# Editing a minibinder against a Larkinella HEPN domain protein

The target is a HEPN domain-containing protein from Larkinella.

Target sequence: MKDAIRLRIKKAEENLAATKSNLEDEFFGVAVNRAYYAMFCATQALLLINGFHVKTHKGMHVKFGELYIQSNIFPKEMATLLTATEDLRIEADYDFDDAITHEEAAIGLQNATFFVDKIKEYLRSQDLLDD

Starting binder, a 79-residue minibinder: QDMALTILQATYYQLFRRAVRRSPGRSRETIAAVRRDLARVFRSRGLSAEEAHRRYAEIFRKYGFDEVVEEAEEFLRSL

Co-folded model of the target and the binder:
Amino acid sequence: MKDAIRLRIKKAEENLAATKSNLEDEFFGVAVNRAYYAMFCATQALLLINGFHVKTHKGMHVKFGELYIQSNIFPKEMATLLTATEDLRIEADYDFDDAITHEEAAIGLQNATFFVDKIKEYLRSQDLLDD
Amino acid sequence: QDMALTILQATYYQLFRRAVRRSPGRSRETIAAVRRDLARVFRSRGLSAEEAHRRYAEIFRKYGFDEVVEEAEEFLRSL
């Protein structure tokens, strides 16, 4: 399962790089989508430790909350970052009057970078990630 | 990266978008003005979370989004 975890983290990192590129190109809606997907991929890697293969956003939030927030492995703030970025992604996918701003896309990148980095730190502490 | 500042910014922007969706009668001009003022705080360097909170709260109160401040304070206390 260590190879599957590494693959998910690689996907998360690729999506962080895509977030930065789209932010620089002023594609703010695309950037927030990529930011959220980076967080989703990192969370999938984490849940593989517990034998869960989540495919849905609801399933991810439930299992991450139960296994990693309620256990105090991660602080509640990690769940906040995930929901806040998901809200930005939802806004980006719908034709609302109020388009995603540069600042909101930058917040999405901040959220995703911090979140992915914390998950990588944990995986390293468990000898599940080498680089 | 300051986790407290990151959470505060994420919370205020999230609650602002929710407030706008709940109140569709607010003018586009008001929403744009709020966003302009928020952007100014976001670009400020060296802010503590406490300083950012005061500046965000002032902005939301100025434009009649007092509910955002109340919700943010309640949420942040629960952490």
């Amino acid at each position: 399962m260590k190879d599957a975890i590494r693959l998910r983290i690689k996907k998360a990192e690729e999506n962080l790089a895509a977030t930065k590129s789209n932010l620089e190109d002023e594609f703010f809606g695309v950037a927030v989508n990529r930011a959220y997907y980076a967080m989703f991929c990192a969370t999938q890697a984490l849940l593989l430790i517990n034998g869960f293969h989540v495919k849905t956003h609801k399933g991810m939030h439930v299992k991450f909350g139960e296994l990693y927030i309620q256990s105090n492995i991660f602080p509640k703030e990690m769940a906040t970052l995930l929901t806040a970025t998901e809200d930005l992604r939802i806004e980006a996918d719908y034709d609302f009057d109020d388009a995603i701003t540069h600042e909101e896309a930058a917040i999405g990148l901040q959220n995703a970078t911090f979140f992915v980095d914390k998950i990588k730190e944990y995986l390293r502490s468990q000898d599940l990630l080498d680089d | 990266q300051d986790m407290a500042l990151t959470i505060l910014q994420a919370t205020y922007y999230q609650l602002f978008r929710r407030a706008v969706r709940r109140s569709p009668g607010r003018s586009r001009e008001t929403i744009a003005a709020v966003r302009r003022d928020l952007a100014r705080v976001f670009r400020s360097r060296g802010l503590s979370a406490e300083e950012a909170h005061r500046r965000y709260a002032e902005i939301f109160r100025k434009y009649g989004f007092d509910e955002v401040v109340e919700e943010a304070e309640e949420f942040l206390r629960s952490l």

Every structure and outcome here comes from computational prediction, and none is a laboratory measurement.

## Trial 1: R17K

Does R17K damage the interface of the starting design, our first parent?

Result: Yes, predicted binding suffers badly.

Arg17, in the binder's first helix, forms salt bridges with target Glu91 and Glu104 and hydrogen bonds to the backbone of Asp98 and Ala99. With lysine, the binder has no reliable placement. The charge survives, so the missing ingredient is probably arginine's broad guanidinium group, which can engage several partners at once.

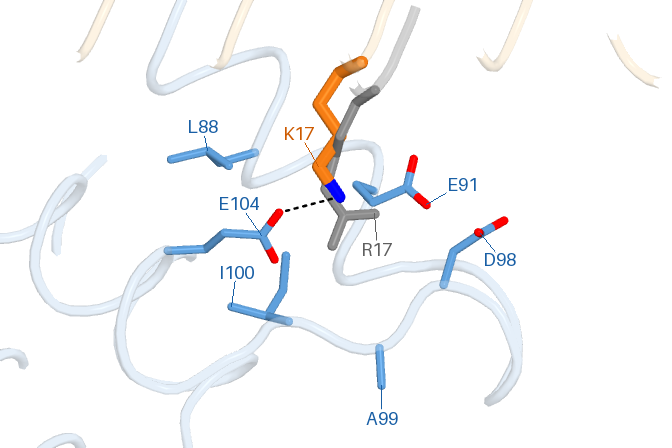
R17K near target Glu91, Asp98, Ala99 and Glu104, with the old side chain gray, the new one orange and target residues blue. The close-ups each come from a single predicted structure, whose polar contacts are dashed; the description keeps to bonds found in a majority of the models.

## Trial 2: Y13A

How does Y13A affect binding?

Result: Very unfavourably, with a large predicted loss.

Binder Tyr13, one turn before Arg17, lies against target Glu103, Glu104 and Ile107. Alanine leaves the docking uncertain, plausibly because a methyl group cannot cover the surface that the ring does.

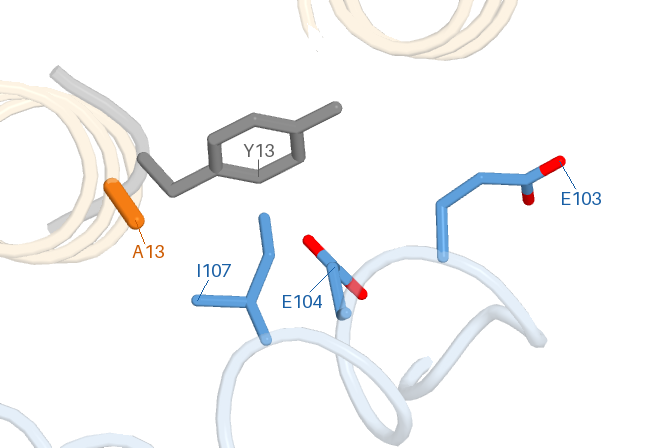
Y13A with target Glu103, Glu104 and Ile107.

## Trial 3: L79V

Does L79V compromise binding relative to the parent?

Result: Yes, it is predicted to weaken it.

Leu79, the binder's last residue, rests against target Glu77. The valine variant has no dependable bound position. Its shorter side chain may fall short of Glu77, though so modest a contact hardly explains the result.

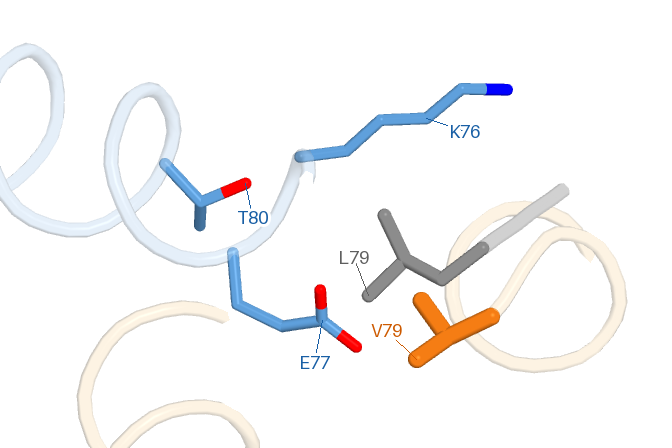
L79V, overlaid on the parent's pose, with target Lys76, Glu77 and Thr80.

## Trial 4: F42L

What's the likely effect of F42L?

Result: Likely a large loss in binding.

From the binder's second helix, Phe42 meets target Glu103, Ala106 and Ile107, sharing much of that patch with binder Tyr13. Leucine gives no convincing complex. It is still hydrophobic, which suggests that the ring's size and flat shape matter here.

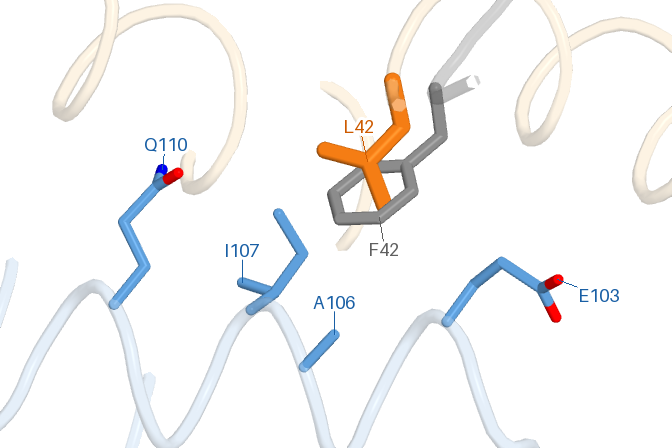
F42L with target Glu103, Ala106, Ile107 and Gln110.

## Trial 5: R21I

Is R21I an improvement?

Result: No, it is a major predicted regression.

Arg21, further along the binder's first helix, makes a salt bridge with target Glu91. With isoleucine, the docking becomes unreliable. A short, uncharged side chain cannot pair with a carboxylate, and this acidic region probably needs the positive charge.

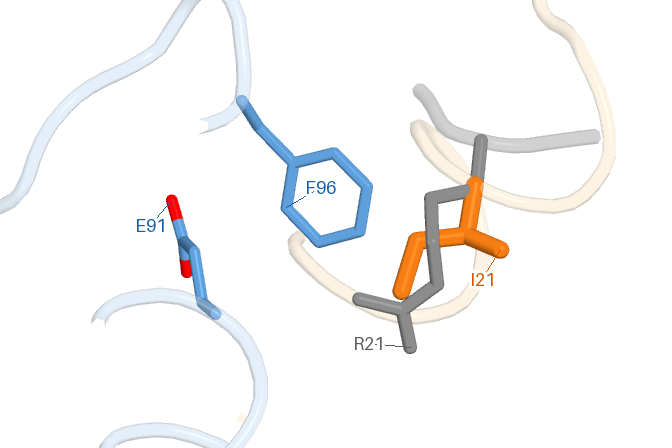
R21I with target Glu91 and Phe96.

## Trial 6: I7Y

Does I7Y harm the interface?

Result: Yes, binding is expected to suffer severely.

Ile7, early in the binder's first helix, nestles among target Glu77, Thr80 and Leu81. The tyrosine variant cannot be placed with confidence. Its ring may be too bulky for a spot that suits a compact aliphatic group.

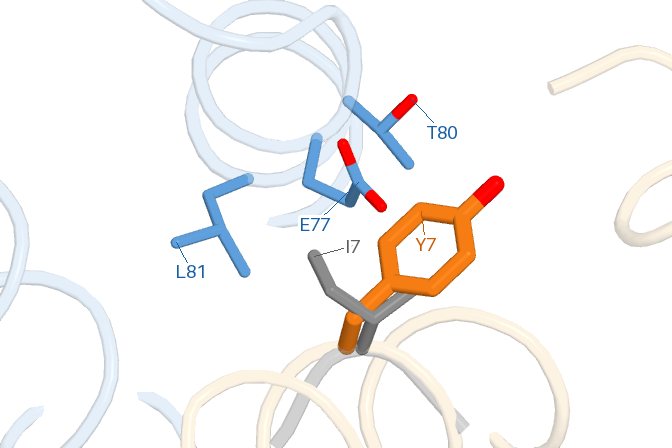
I7Y with target Glu77, Thr80 and Leu81.

## Trial 7: R35N

How would you characterise the effect of R35N?

Result: Unfavourable, as predicted binding falls.

Arg35, in the binder's second helix, touches target Thr101 and forms salt bridges with Asp98 and Glu104. Asparagine leaves the binding arrangement unresolved. It is both shorter and neutral, so lost reach, lost charge or both could be responsible.

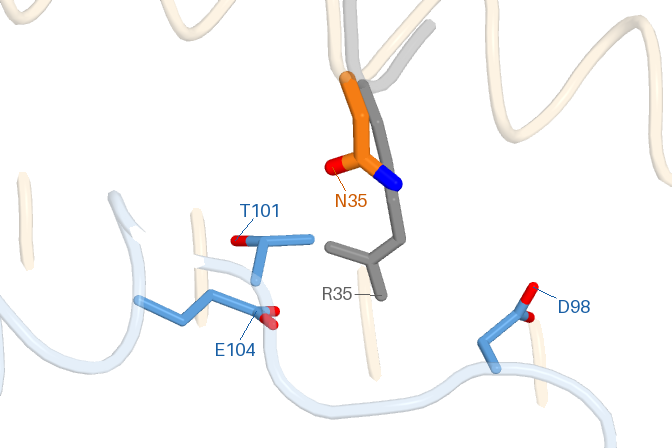
R35N with target Asp98, Thr101 and Glu104.

## Trial 8: Y13R

Does Y13R weaken binding compared with the parent?

Result: Yes, the prediction is far poorer.

Arginine might seem a good match for target Glu103 and Glu104, which binder Tyr13 touches along with Ile107. Yet no trustworthy complex emerges. As with alanine, the likely problem is the missing ring, and a flexible, charged chain does not make up for it.

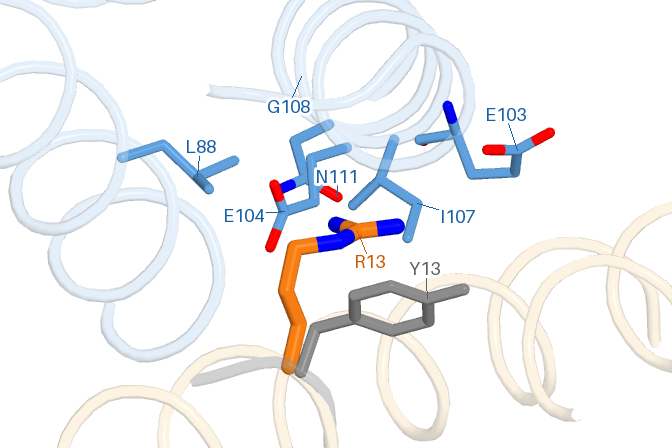
Y13R, overlaid on the parent's pose, with target Glu103, Glu104, Ile107 and Asn111.

## Trial 9: R28G

What is R28G likely to do?

Result: It likely brings a gain in binding.

Position 28, in the binder's second helix, makes no lasting target contact as either arginine or glycine. The changes come elsewhere. Binder Met3 trades target Pro75 for Leu81, binder Thr6 gains a hydrogen bond to target Asn111, and binder Arg21 gains a salt bridge with target Asp95. Binder Gln9 and Gln14 lose their hydrogen bonds to target Gln110 and Asp87, respectively.

Glycine may let the binder settle differently, but the contacts offer no clear explanation. R28G is carried forward into the new parent.

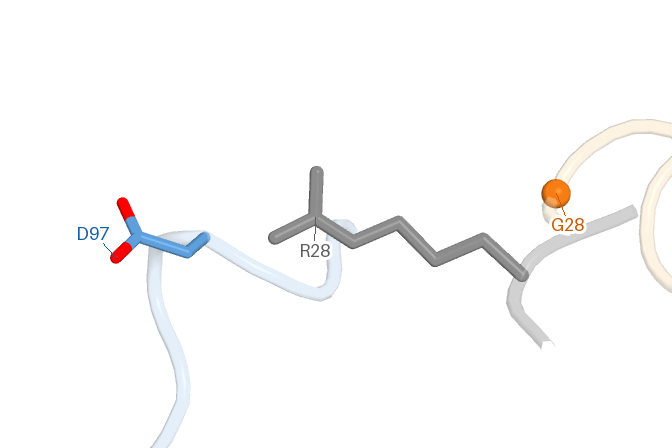
R28G with target Asp97.

## Trial 10: Y13N

Does Y13N improve on the parent?

Result: No, modelled binding drops sharply.

Binder Tyr13 still covers target Glu103, Glu104 and Ile107 in this parent, and asparagine leaves the complex ill-defined. Small, charged and neutral polar replacements have all fared badly, which points to a need for tyrosine's broad aromatic face.

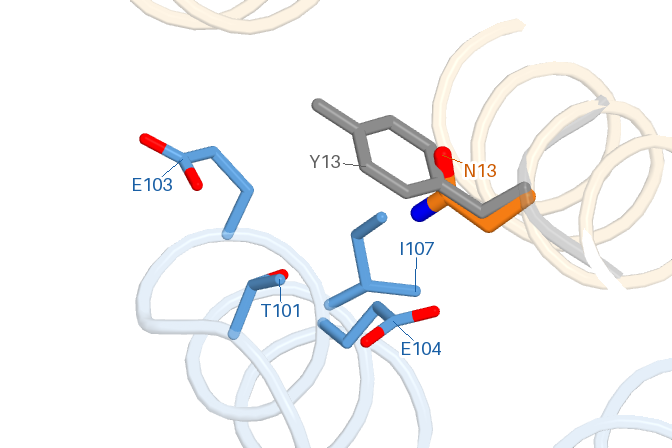
Y13N, overlaid on the parent's pose, with target Thr101, Glu103, Glu104 and Ile107.

## Trial 11: R35Q

Is R35Q damaging to the interface?

Result: Yes, predicted binding suffers greatly.

In this parent, binder Arg35 touches target Thr101 but lacks its earlier salt bridges. Glutamine nevertheless leaves the docking in doubt, so those bridges cannot be the whole story. Both amide replacements lose, perhaps because a long, positive side chain suits this acidic neighbourhood even without a fixed partner.

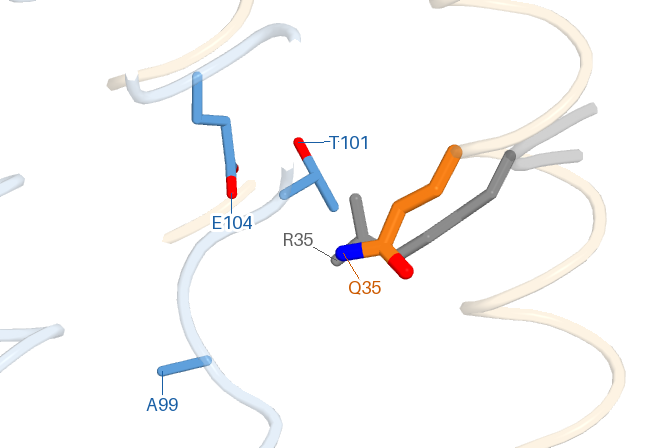
R35Q with target Ala99, Thr101 and Glu104.

## Trial 12: T6L

How does binding respond to T6L?

Result: Very favourably, with a large predicted gain.

Thr6, in the binder's first helix, hydrogen bonds to target Asn111. Leucine gives that up and leans against target Gln110 and Phe114. Burying nonpolar surface beside a phenylalanine is probably worth more than the polar bond, and leucine also favours a helix more than threonine does.

Elsewhere, binder Met3 regains target Pro75, and binder Gln9 recovers its hydrogen bond to target Gln110. Binder Arg17 forms a salt bridge with target Glu91, while binder Arg21 loses the one with target Asp95. T6L joins R28G in the parent.

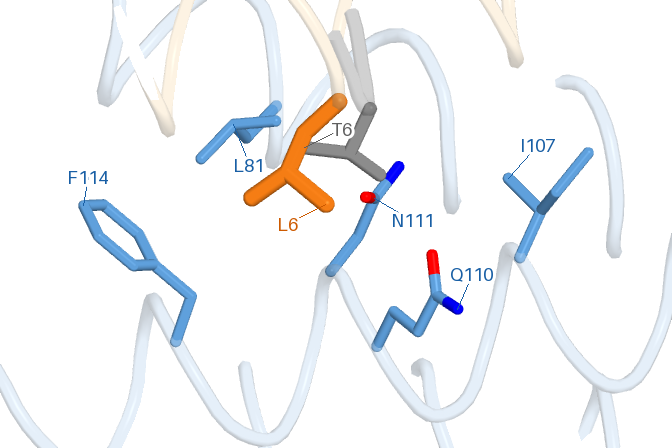
T6L with target Leu81, Gln110, Asn111 and Phe114.

## Trial 13: I7W

Does I7W compromise the parent's binding?

Result: Yes, heavily, according to the prediction.

Where binder Ile7 touches target Glu77, Thr80 and Leu81, tryptophan keeps only Thr80. A new backbone hydrogen bond linking binder Ser78 and target Lys76 does not compensate. Together with the tyrosine result, this suggests that large rings do not fit here.

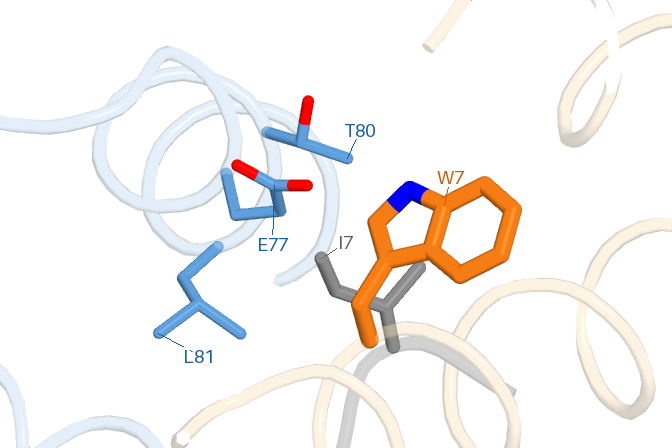
I7W with target Glu77, Thr80 and Leu81.

## Trial 14: A10S

What effect should we expect from A10S?

Result: Likely a gain in binding.

Ala10, in the binder's first helix, only grazes target Ala84, Ile107 and Asn111. Serine adds a hydrogen bond to Asn111, and binder Leu6 now reaches target Leu81 too. The hydroxyl seems to give Asn111 the partner it lost with T6L, while adding little bulk. A10S is kept, making the parent T6L + A10S + R28G.

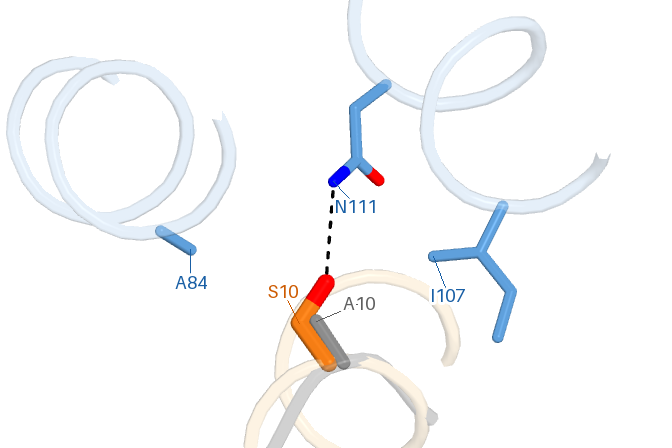
A10S with target Ala84, Ile107 and Asn111.

## Trial 15: M3P

Does M3P represent an improvement?

Result: No, predicted binding is neither clearly better nor worse.

Binder Met3 spreads across target Pro75, Glu77, Leu81 and Phe114. Proline retains Glu77 and Phe114, so the other contacts appear dispensable. Proline usually disrupts helices, but is often tolerated in the first turn, where this one sits. The parent keeps methionine.

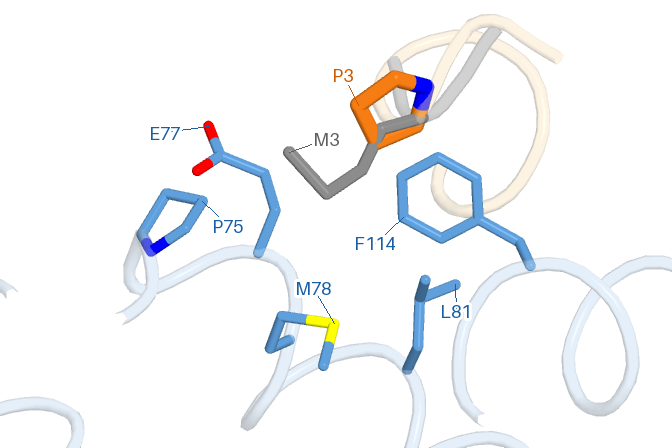
M3P with target Pro75, Glu77, Leu81 and Phe114.

## Trial 16: Q9N

Does Q9N hurt the interface?

Result: No, binding likely holds about level.

Gln9, in the binder's first helix, touches target Ile107 and hydrogen bonds to Gln110. The shorter asparagine keeps only the Ile107 contact. The bond apparently adds little, perhaps because water can satisfy these amides equally well. The edit is not adopted.

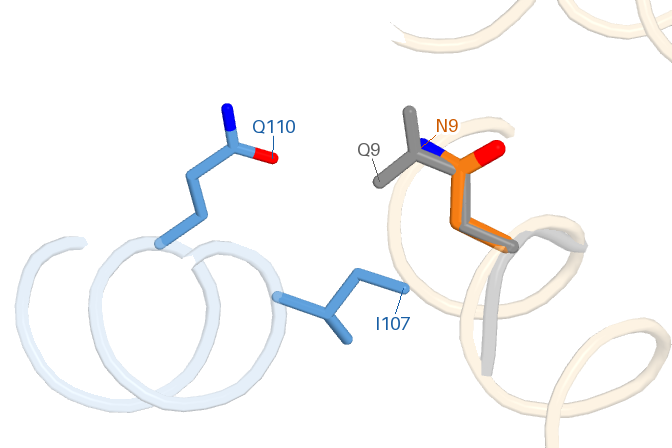
Q9N with target Ile107 and Gln110.

## Trial 17: I7V

How is binding affected by I7V?

Result: The effect is neutral, with predicted binding essentially unaltered.

Valine preserves binder Ile7's contacts with target Glu77, Thr80 and Leu81, although binder Met3 slips off Leu81. Unlike the aromatic replacements, it keeps a compact, branched shape, which seems to be what this spot needs. Isoleucine stays in the parent.

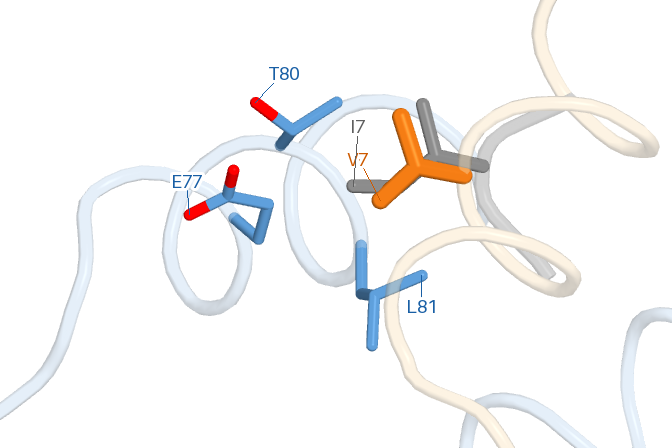
I7V with target Glu77, Thr80 and Leu81.

## Trial 18: L6T

Does L6T compromise binding relative to the parent?

Result: Yes, it lowers predicted binding.

Restoring threonine at binder position 6 recovers the hydrogen bond to target Asn111 but sacrifices leucine's contacts with Leu81, Gln110 and Phe114. Binder Phe42 also loses touch with target Gln110. Leucine comes out ahead with or without binder Ser10, supporting the idea that this site prefers nonpolar packing.

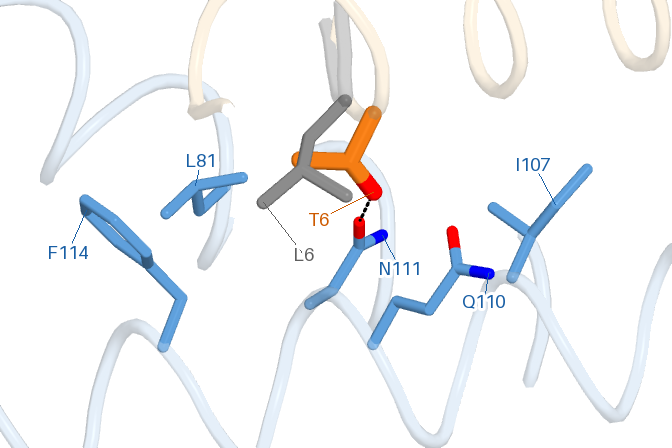
L6T with target Leu81, Gln110, Asn111 and Phe114.

## The final design

The best design overall is T6L + A10S + R28G. It has a confidently modelled interface and is predicted to bind far better than the starting binder.

Final sequence: QDMALLILQSTYYQLFRRAVRRSPGRSGETIAAVRRDLARVFRSRGLSAEEAHRRYAEIFRKYGFDEVVEEAEEFLRSL

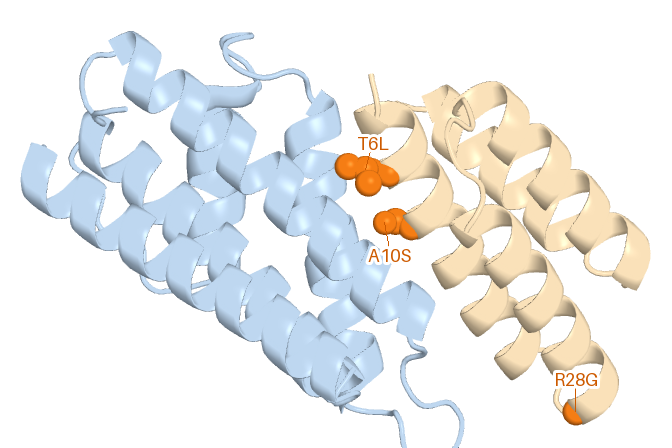
The final complex, with the target pale blue, the binder pale orange and side chains that differ from the start as orange spheres.

## What this target wants from a binder

The predictions favour a first helix whose chemistry changes along its length. Near its start, binder Leu6 supplies nonpolar contact with target Leu81 and Phe114, and position 7 needs a compact, branched side chain, isoleucine or valine. Next, the small hydroxyl of binder Ser10 pairs with target Asn111.

In the middle, the predictions favour aromatic rings at binder Tyr13 and Phe42, covering the surface around target Glu103 and Ile107. Beyond them, the acidic region of target Glu91, Asp98 and Glu104 calls for arginine at binder positions 17, 21 and 35. At position 17, even lysine falls far short.

Binder positions 3 and 9 tolerate the replacements tried. Gly28 and Leu79 are also favoured, for reasons the contacts leave unclear. On these predictions, avoid large rings at binder position 7, threonine at 6, removing the rings at 13 or 42, and replacing the arginines at 17, 21 and 35.